The target was tetracycline repressor protein 2 from Gammaproteobacteria. Its binding site was a mostly helical surface, crossed by a loop and combining hydrophobic patches with charged side chains. The starting binder was a miniprotein of 65 residues folded into three helices. All structures and binding changes described here were computed from predicted interfaces, and none was measured.

Target sequence: MMSRLDKSKVINSALELLNEVGIEGLTTRKLAQKLGVEQPTLYWHVKNKRALLDALAIEMLDRHHTHFCPLEGESWQDFLRNNAKSFRCALLSHRDGAKVHLGTRPTEKQYETLENQLAFLCQQGFSLENALYALSAVGHFYFRLRIGRSRASSR

Starting binder sequence: MSEEELEEFRERFEENFRRLVRKYRRTGRRRYFLAVLLLALEYAAVVGRDPAEVRREMERLVEEA

Structure prediction before any mutation:
Amino acid sequence: MMSRLDKSKVINSALELLNEVGIEGLTTRKLAQKLGVEQPTLYWHVKNKRALLDALAIEMLDRHHTHFCPLEGESWQDFLRNNAKSFRCALLSHRDGAKVHLGTRPTEKQYETLENQLAFLCQQGFSLENALYALSAVGHFYFRLRIGRSRASSR
Amino acid sequence: MSEEELEEFRERFEENFRRLVRKYRRTGRRRYFLAVLLLALEYAAVVGRDPAEVRREMERLVEEA
């Protein structure tokens, strides 16, 4: 049965391709080849590599960053730890994942999530400034570690 | 991080920053201002600048615009 091209199939194939060739090797041309479609057909779904990387980042977060808001009764210490672990899972889910997430375009859902996270931390006694620093430290730590280290991509 | 990768990141940061400032100006919604501040801190960490300095600079740019 010939597979109909949809967003889910495009994203799944792109994630597989990312693991095969890394972020530098990921191109919309190679993706079209992997999907067995002509480049104009793929263009209707993915306009360019930037848009593809943004979509992959969203999908990795949707699959793996499951602890984006505090659970009922969770302390702020546990929330920050579990949020960081959840984010790390997303960054480690695919080859060059940290690079894929670096500089991605934030979504409206992510803006709303940030507002809720900050409100929670401030209710726990953080100043807004300290809450921002705490959330930034989650991203900063993992980006610095992962950007400065190639993960199996050259072995 | 290579010089090329860093330059690409700076370009993406600038695009995201400008988009957020426009959203904030058009809506007045606090969430976009908060996102600018977090973006500034993440940028500072990636490029190796003082996070407090970058945050103040971004706040000033948002207020002056």

The binder's first helix ran along the target loop from Leu102 to Pro106. Its second helix lay across the target's Tyr111, Leu114, Leu118 and Leu132 and reached His140, while its third contributed a salt bridge to Glu129. The starting design was the first baseline, and every change below was made in the binder.

The first trial combined R19A, Y32L and L38V, and predicted affinity fell sharply. Binder Tyr32, in the second helix, had hydrogen-bonded to target Glu108 and rested against Tyr111, whereas leucine held neither. The shorter Val38 left target Leu114 and Ser136 for Pro106, and Ala19 only grazed target Arg105. The binder shifted, making new polar contacts with Arg105 and Glu108, but these apparently did not compensate for trimming three interface side chains at once. The baseline stayed as it was.

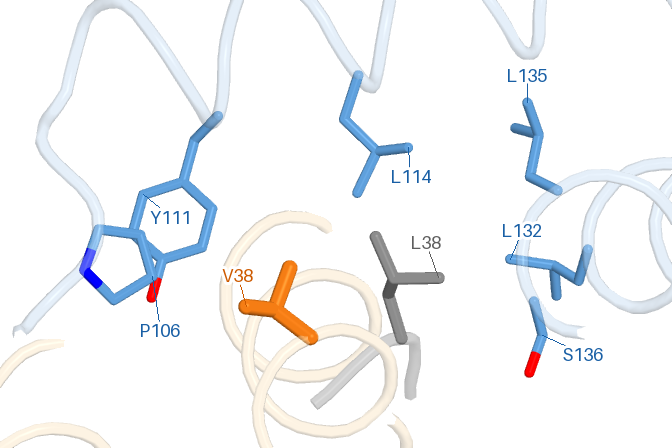
L38V is shown with the old side chain in gray, the new one in orange and target residues in blue, including Pro106, Leu114 and Ser136. Here and below, any dashes link polar atoms that lie close in one sampled model; only those that persist from model to model count as bonds in the text.

The second trial, E59R alone, was predicted to weaken binding and was dropped. Neither glutamate nor arginine at this third-helix position made a lasting contact with the target, so the contacts did not explain the loss.

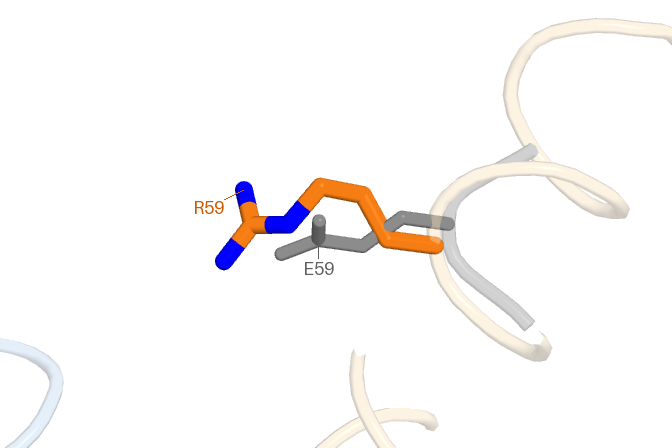
E59R is shown with no target residue near enough to be drawn.

With L20I in the third trial, predicted binding was stronger. Both isomers lay against target Tyr111 from the first helix, but with isoleucine present, binder Lys23 also settled against that ring. Branching closer to the backbone may have fitted the space beside the tyrosine better while keeping the contact hydrophobic. Ile20 entered the baseline.

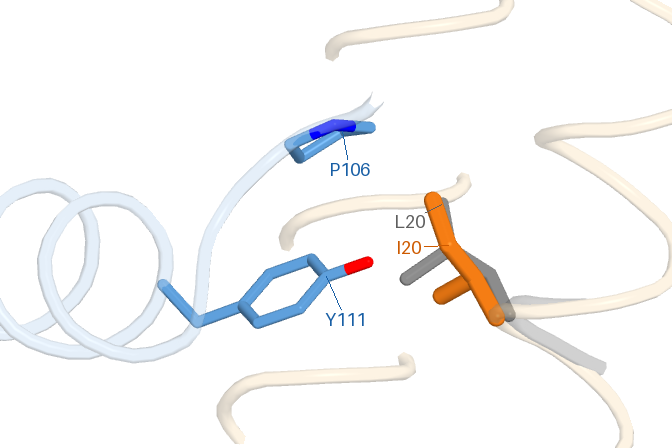
L20I is shown beside target Pro106 and Tyr111.

The fourth trial made three changes along the second helix, L38F, L41G and A45V, and predicted affinity rose. Phe38 kept the leucine's contacts with target Leu114, Leu135 and Ser136 and added Leu132. Gly41 gave up Leu132, Tyr133 and Ser136 and only brushed His140. Val45 stayed on His140 and lay against Arg144, where alanine had made a backbone hydrogen bond. Removing bulk at one position while adding it on either side may have seated the helix better, although no single change could be credited. All three were carried forward.

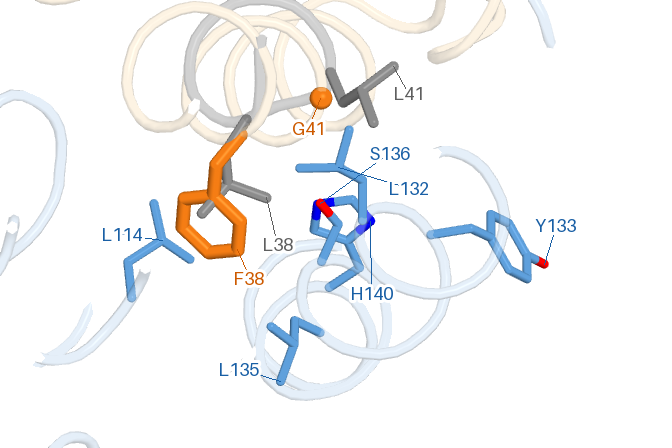
L38F and L41G are shown among target Leu114, Leu132, Tyr133, Leu135, Ser136 and His140.

R19Q and R49S, paired in the fifth trial, were predicted to be strongly deleterious and were discarded. Binder Arg19 had lain against target Arg105 despite their like charges, and glutamine kept that contact while adding a hydrogen bond. Binder Asn16 also engaged Arg105, and loop position 49 stayed clear of the target. The visible cost was that binder Lys23 left Tyr111, which hardly accounted for so large a loss. Relieving an apparent repulsion was evidently no guarantee of improvement.

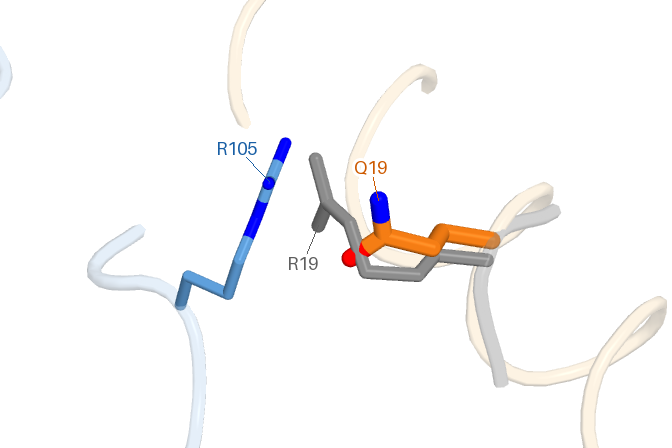
R19Q is shown next to target Arg105.

The sixth trial brought together E5R, N16L and F38R, and predicted binding was far weaker. The model could not place this variant reliably, so only the old contacts offered clues. Binder Glu5 had formed a salt bridge with target Lys99, which arginine could not reproduce. Asn16 had hydrogen-bonded to the backbone of target Gly103 and Thr104, something a leucine side chain cannot do. Arg38 would have brought a charge into a patch of target leucines. Any of these could have contributed, and none was kept.

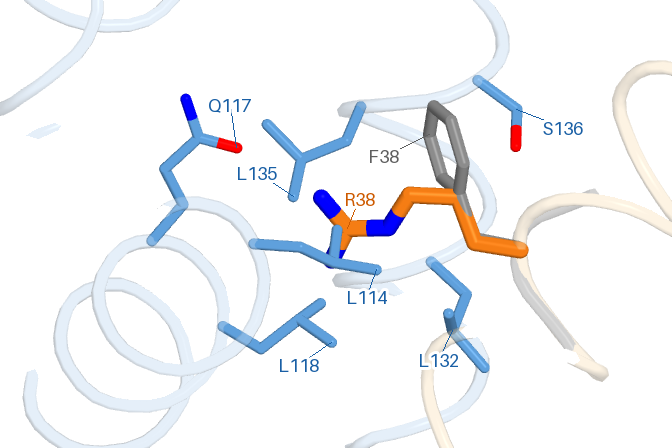
F38R is shown on the earlier design's pose, near target Leu114, Gln117, Leu118, Leu132, Leu135 and Ser136.

Predicted affinity also fell steeply in the seventh trial, which combined R19F, R31F and F38L. Again there was no trustworthy placement. Binder Arg31, in the second helix, had stretched across target Tyr111 and Glu112 and formed a salt bridge with Glu115, so phenylalanine removed a positive charge from an acidic neighborhood. The contacts of binder Arg19 with Arg105 and of Phe38 with the leucine patch were altered too, leaving the cause unresolved. The baseline was retained.

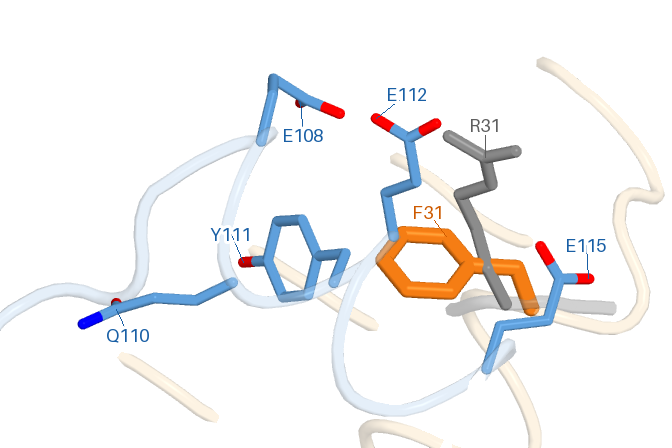
R31F is shown on the earlier design's pose, with target Glu108, Gln110, Tyr111, Glu112 and Glu115.

In the eighth trial, F13W was predicted to be neutral. Neither ring at this first-helix position engaged the target consistently, so the larger one apparently had nothing to gain there. The baseline kept Phe13.

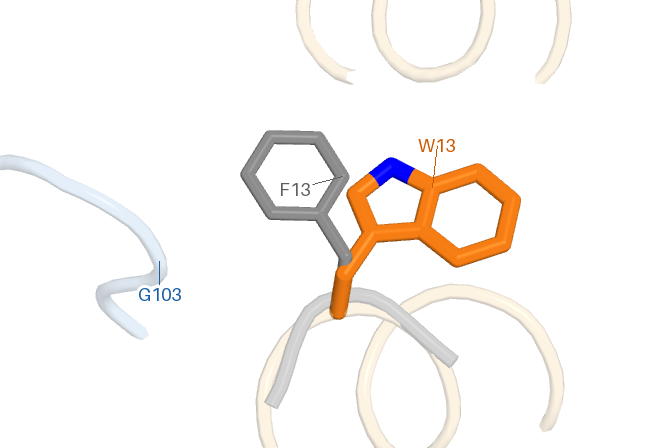
F13W is shown near target Gly103.

The ninth trial, I20V with K23G and Y32E, was predicted to weaken binding severely and yielded no dependable complex. All three original residues had touched target Tyr111, and Lys23 and Tyr32 had also held Glu108 through a salt bridge and a hydrogen bond, respectively. Valine shortened one side chain, glycine removed another and probably loosened the helix, and glutamate would have faced Glu108 with a like charge. The likely result was a dismantled cluster, and the variant was set aside.

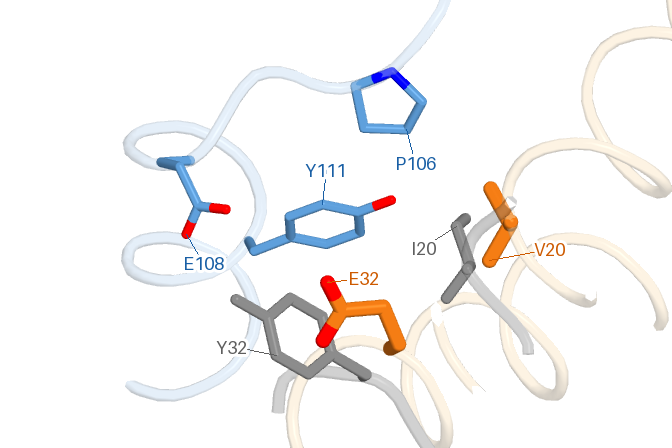
Y32E and I20V are shown around target Pro106, Glu108 and Tyr111.

For E5F, R12K and F38I in the tenth trial, predicted binding was weaker. Phe5 exchanged the salt bridge to target Lys99 for nonpolar contacts with Lys99, Leu102 and Ile147. Lys12 stayed against target Arg50 and Gly103 but lost the arginine's hydrogen bond to the Leu102 backbone. Ile38 retained target Leu114 and Leu132 without reaching Leu135 or Ser136. The added hydrophobic contact, and a new hydrogen bond from binder Glu42 to the Gly103 backbone, seemed insufficient to offset the losses. These changes were left out.

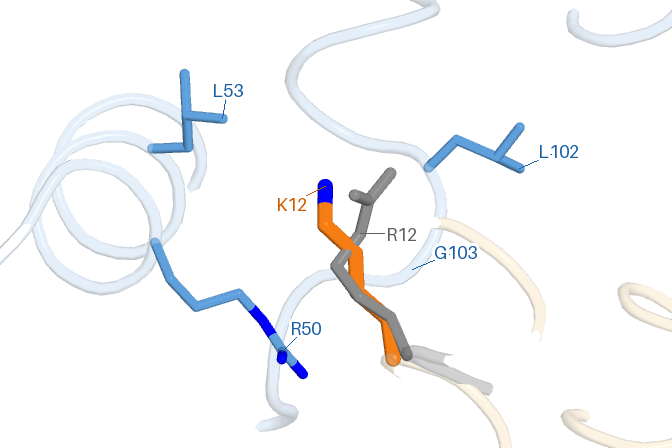
R12K is shown with target Arg50, Leu53, Leu102 and Gly103.

L34H, the eleventh trial, was predicted to be harmless, though it brought no gain and was not adopted. From the second helix, histidine preserved the leucine's contacts with target Leu118 and Leu128 and hydrogen-bonded to Glu115. Binder Arg31 meanwhile moved its salt bridge from Glu115 to Glu108, and binder Arg55 gained a hydrogen bond to Ser136. This looked like an even exchange at the border between hydrophobic and acidic surfaces.

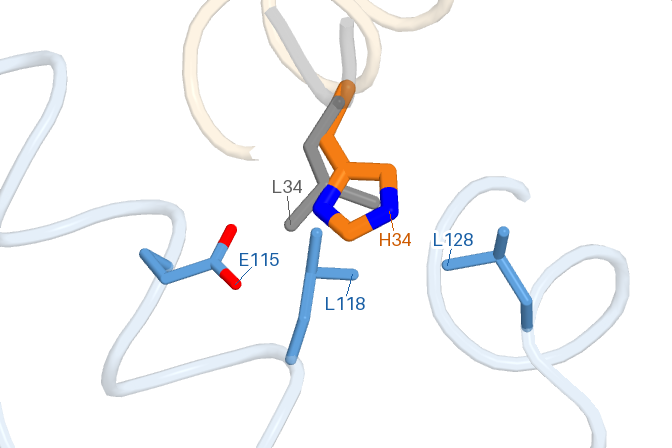
L34H is shown against target Glu115, Leu118 and Leu128.

The twelfth trial tested R31Y by itself, and predicted affinity fell a long way, with no reliable binding position found. Tyrosine offered a ring and a hydroxyl, but could not replace the charge pairing with target Glu115 or, presumably, the flexible reach across Tyr111 and Glu112. This isolated Arg31 as important and suggested that R31F could have been enough to cause the seventh trial's loss. Arg31 stayed.

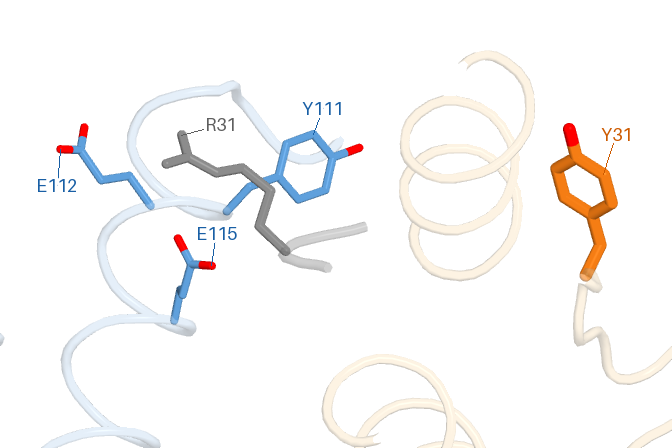
R31Y is shown on the earlier design's pose, beside target Tyr111, Glu112 and Glu115.

F9Y and E59R together, in the thirteenth trial, were predicted to strengthen binding, and both joined the baseline. Tyr9, in the first helix, covered target Leu102 and Gly103 as phenylalanine had. Arg59 came only marginally close to target Leu128 and Glu129, and binder Arg12 lost its hydrogen bond to the Leu102 backbone. These contacts gave no clear reason for the gain. Because E59R alone had been unfavorable on an earlier baseline, Tyr9 was the more plausible contributor, but it was never tested separately.

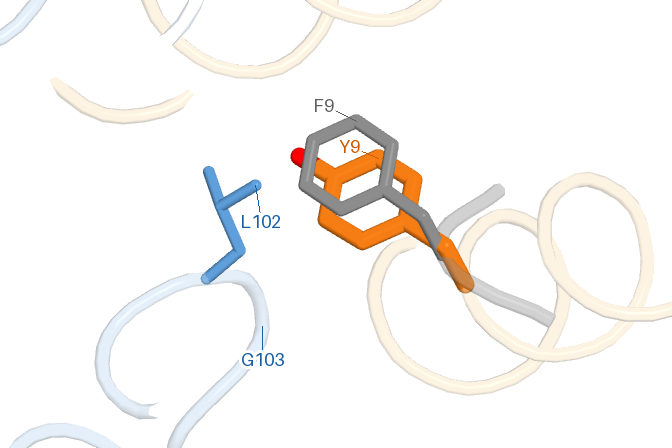
F9Y is shown against target Leu102 and Gly103.

The fourteenth trial paired M1L with Y9H and was predicted to be very harmful. At the binder's N-terminus, Met1 had shared a backbone hydrogen bond with target Ile147, whereas Leu1 simply leaned against it. The smaller, more polar His9 kept target Leu102 but lost Gly103. Binder Glu42 also came away from Leu102 and Phe143, although Arg12 recovered its hydrogen bond. This end of the interface appeared to have loosened, and neither change was kept.

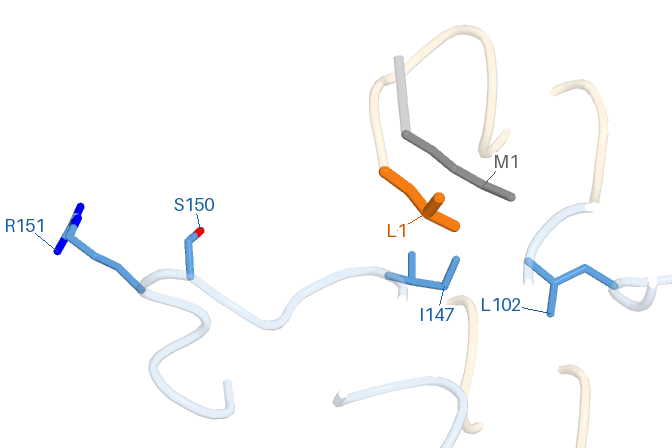
M1L is shown near target Leu102, Ile147, Ser150 and Arg151.

With L39Y and E42P in the fifteenth trial, predicted binding was essentially unchanged. Tyr39 made fuller contact with target Pro106 than leucine had. Pro42 kept target Phe143 and added His140, but gave up Leu102 and the hydrogen bond to the Gly103 backbone. Binder Met1, Tyr9 and Phe13 picked up contacts with target Lys99 or Leu102. Gains and losses may have canceled, even with a proline in the second helix, and the baseline stood.

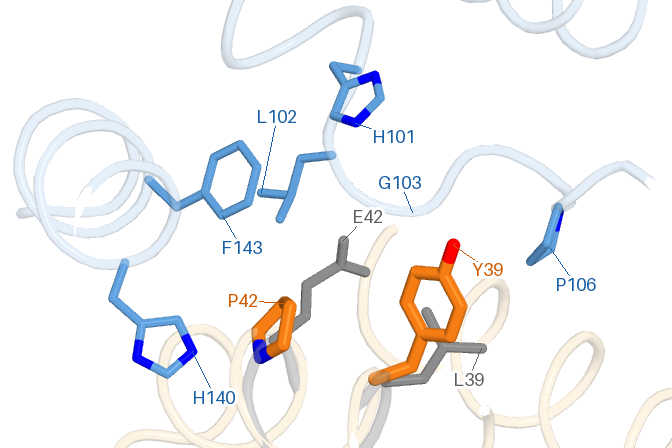
E42P and L39Y are shown with target Leu102, Gly103, Pro106, His140 and Phe143.

The sixteenth trial reverted three positions through I20L, F38L and V45A, and predicted affinity fell substantially. Leu20 still touched target Tyr111, but Leu38 lost Leu132 and Leu135, and Ala45 kept only His140, having lost Phe143 and Arg144. Binder Arg55 also left Leu132. With Gly41 still present, the second helix may have had too little bulk to fill the interface, on top of losing the advantage of Ile20. The reversions were rejected.

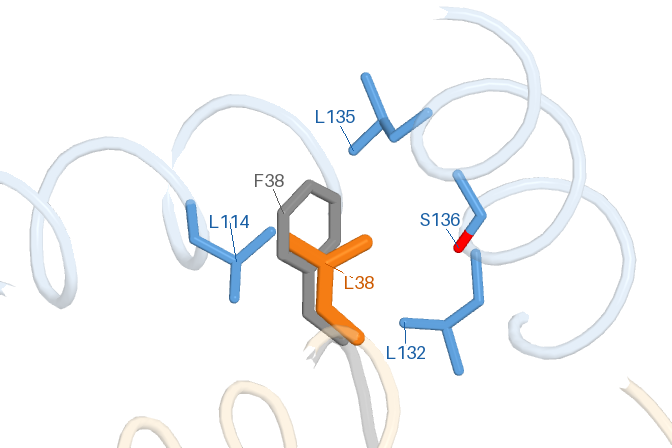
F38L is shown among target Leu114, Leu132, Leu135 and Ser136.

In the seventeenth trial, F38L alone was predicted to be neutral. Leucine held target Leu114 and Leu132 while giving up Leu135 and Ser136, so the aromatic ring was dispensable in this setting. The preceding loss therefore more likely came from I20L, V45A or their combination with Leu38. The baseline kept Phe38.

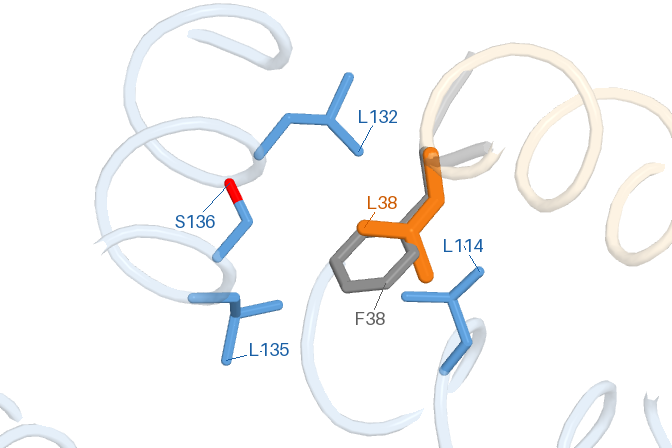
The single change F38L is shown with target Leu114, Leu132, Leu135 and Ser136.

The best design overall came from the thirteenth trial and carried F9Y, L20I, L38F, L41G, A45V and E59R. Its predicted binding was far stronger than that of the starting design, and its interface was modelled with confidence.

Final binder sequence: MSEEELEEYRERFEENFRRIVRKYRRTGRRRYFLAVLFLAGEYAVVVGRDPAEVRREMRRLVEEA

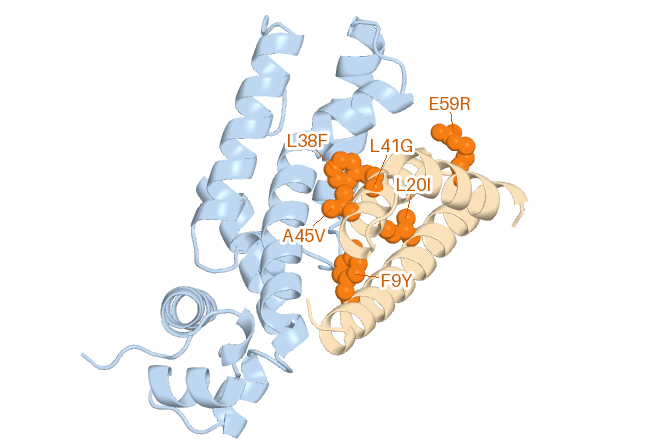
The final complex is shown with the target in pale blue, the binder in pale orange and the side chains that differ from the start as orange spheres.

Taken together, the predictions favored a binder that surrounded target Tyr111 and complemented the nearby glutamates. The clearest preferences were isoleucine over leucine at binder position 20 and arginine at 31, paired with Glu115. Binder Lys23 and Tyr32 completed that cluster at Glu108, although they were only changed in groups. The target's leucine patch suited a sizable hydrophobic residue at binder position 38, either phenylalanine or leucine, with Gly41 and Val45 favored in combination toward His140, Phe143 and Arg144. Along the target loop, the best design placed Tyr9 over Leu102 and Gly103 and used Asn16 to hydrogen-bond to the backbone, while positions 13, 34, 39 and 42 tolerated the changes tried. The predictions argued against an aromatic residue at 31 and, less directly, against a charge at 38, an acid at 32, replacing Arg19, or shrinking several interface side chains together.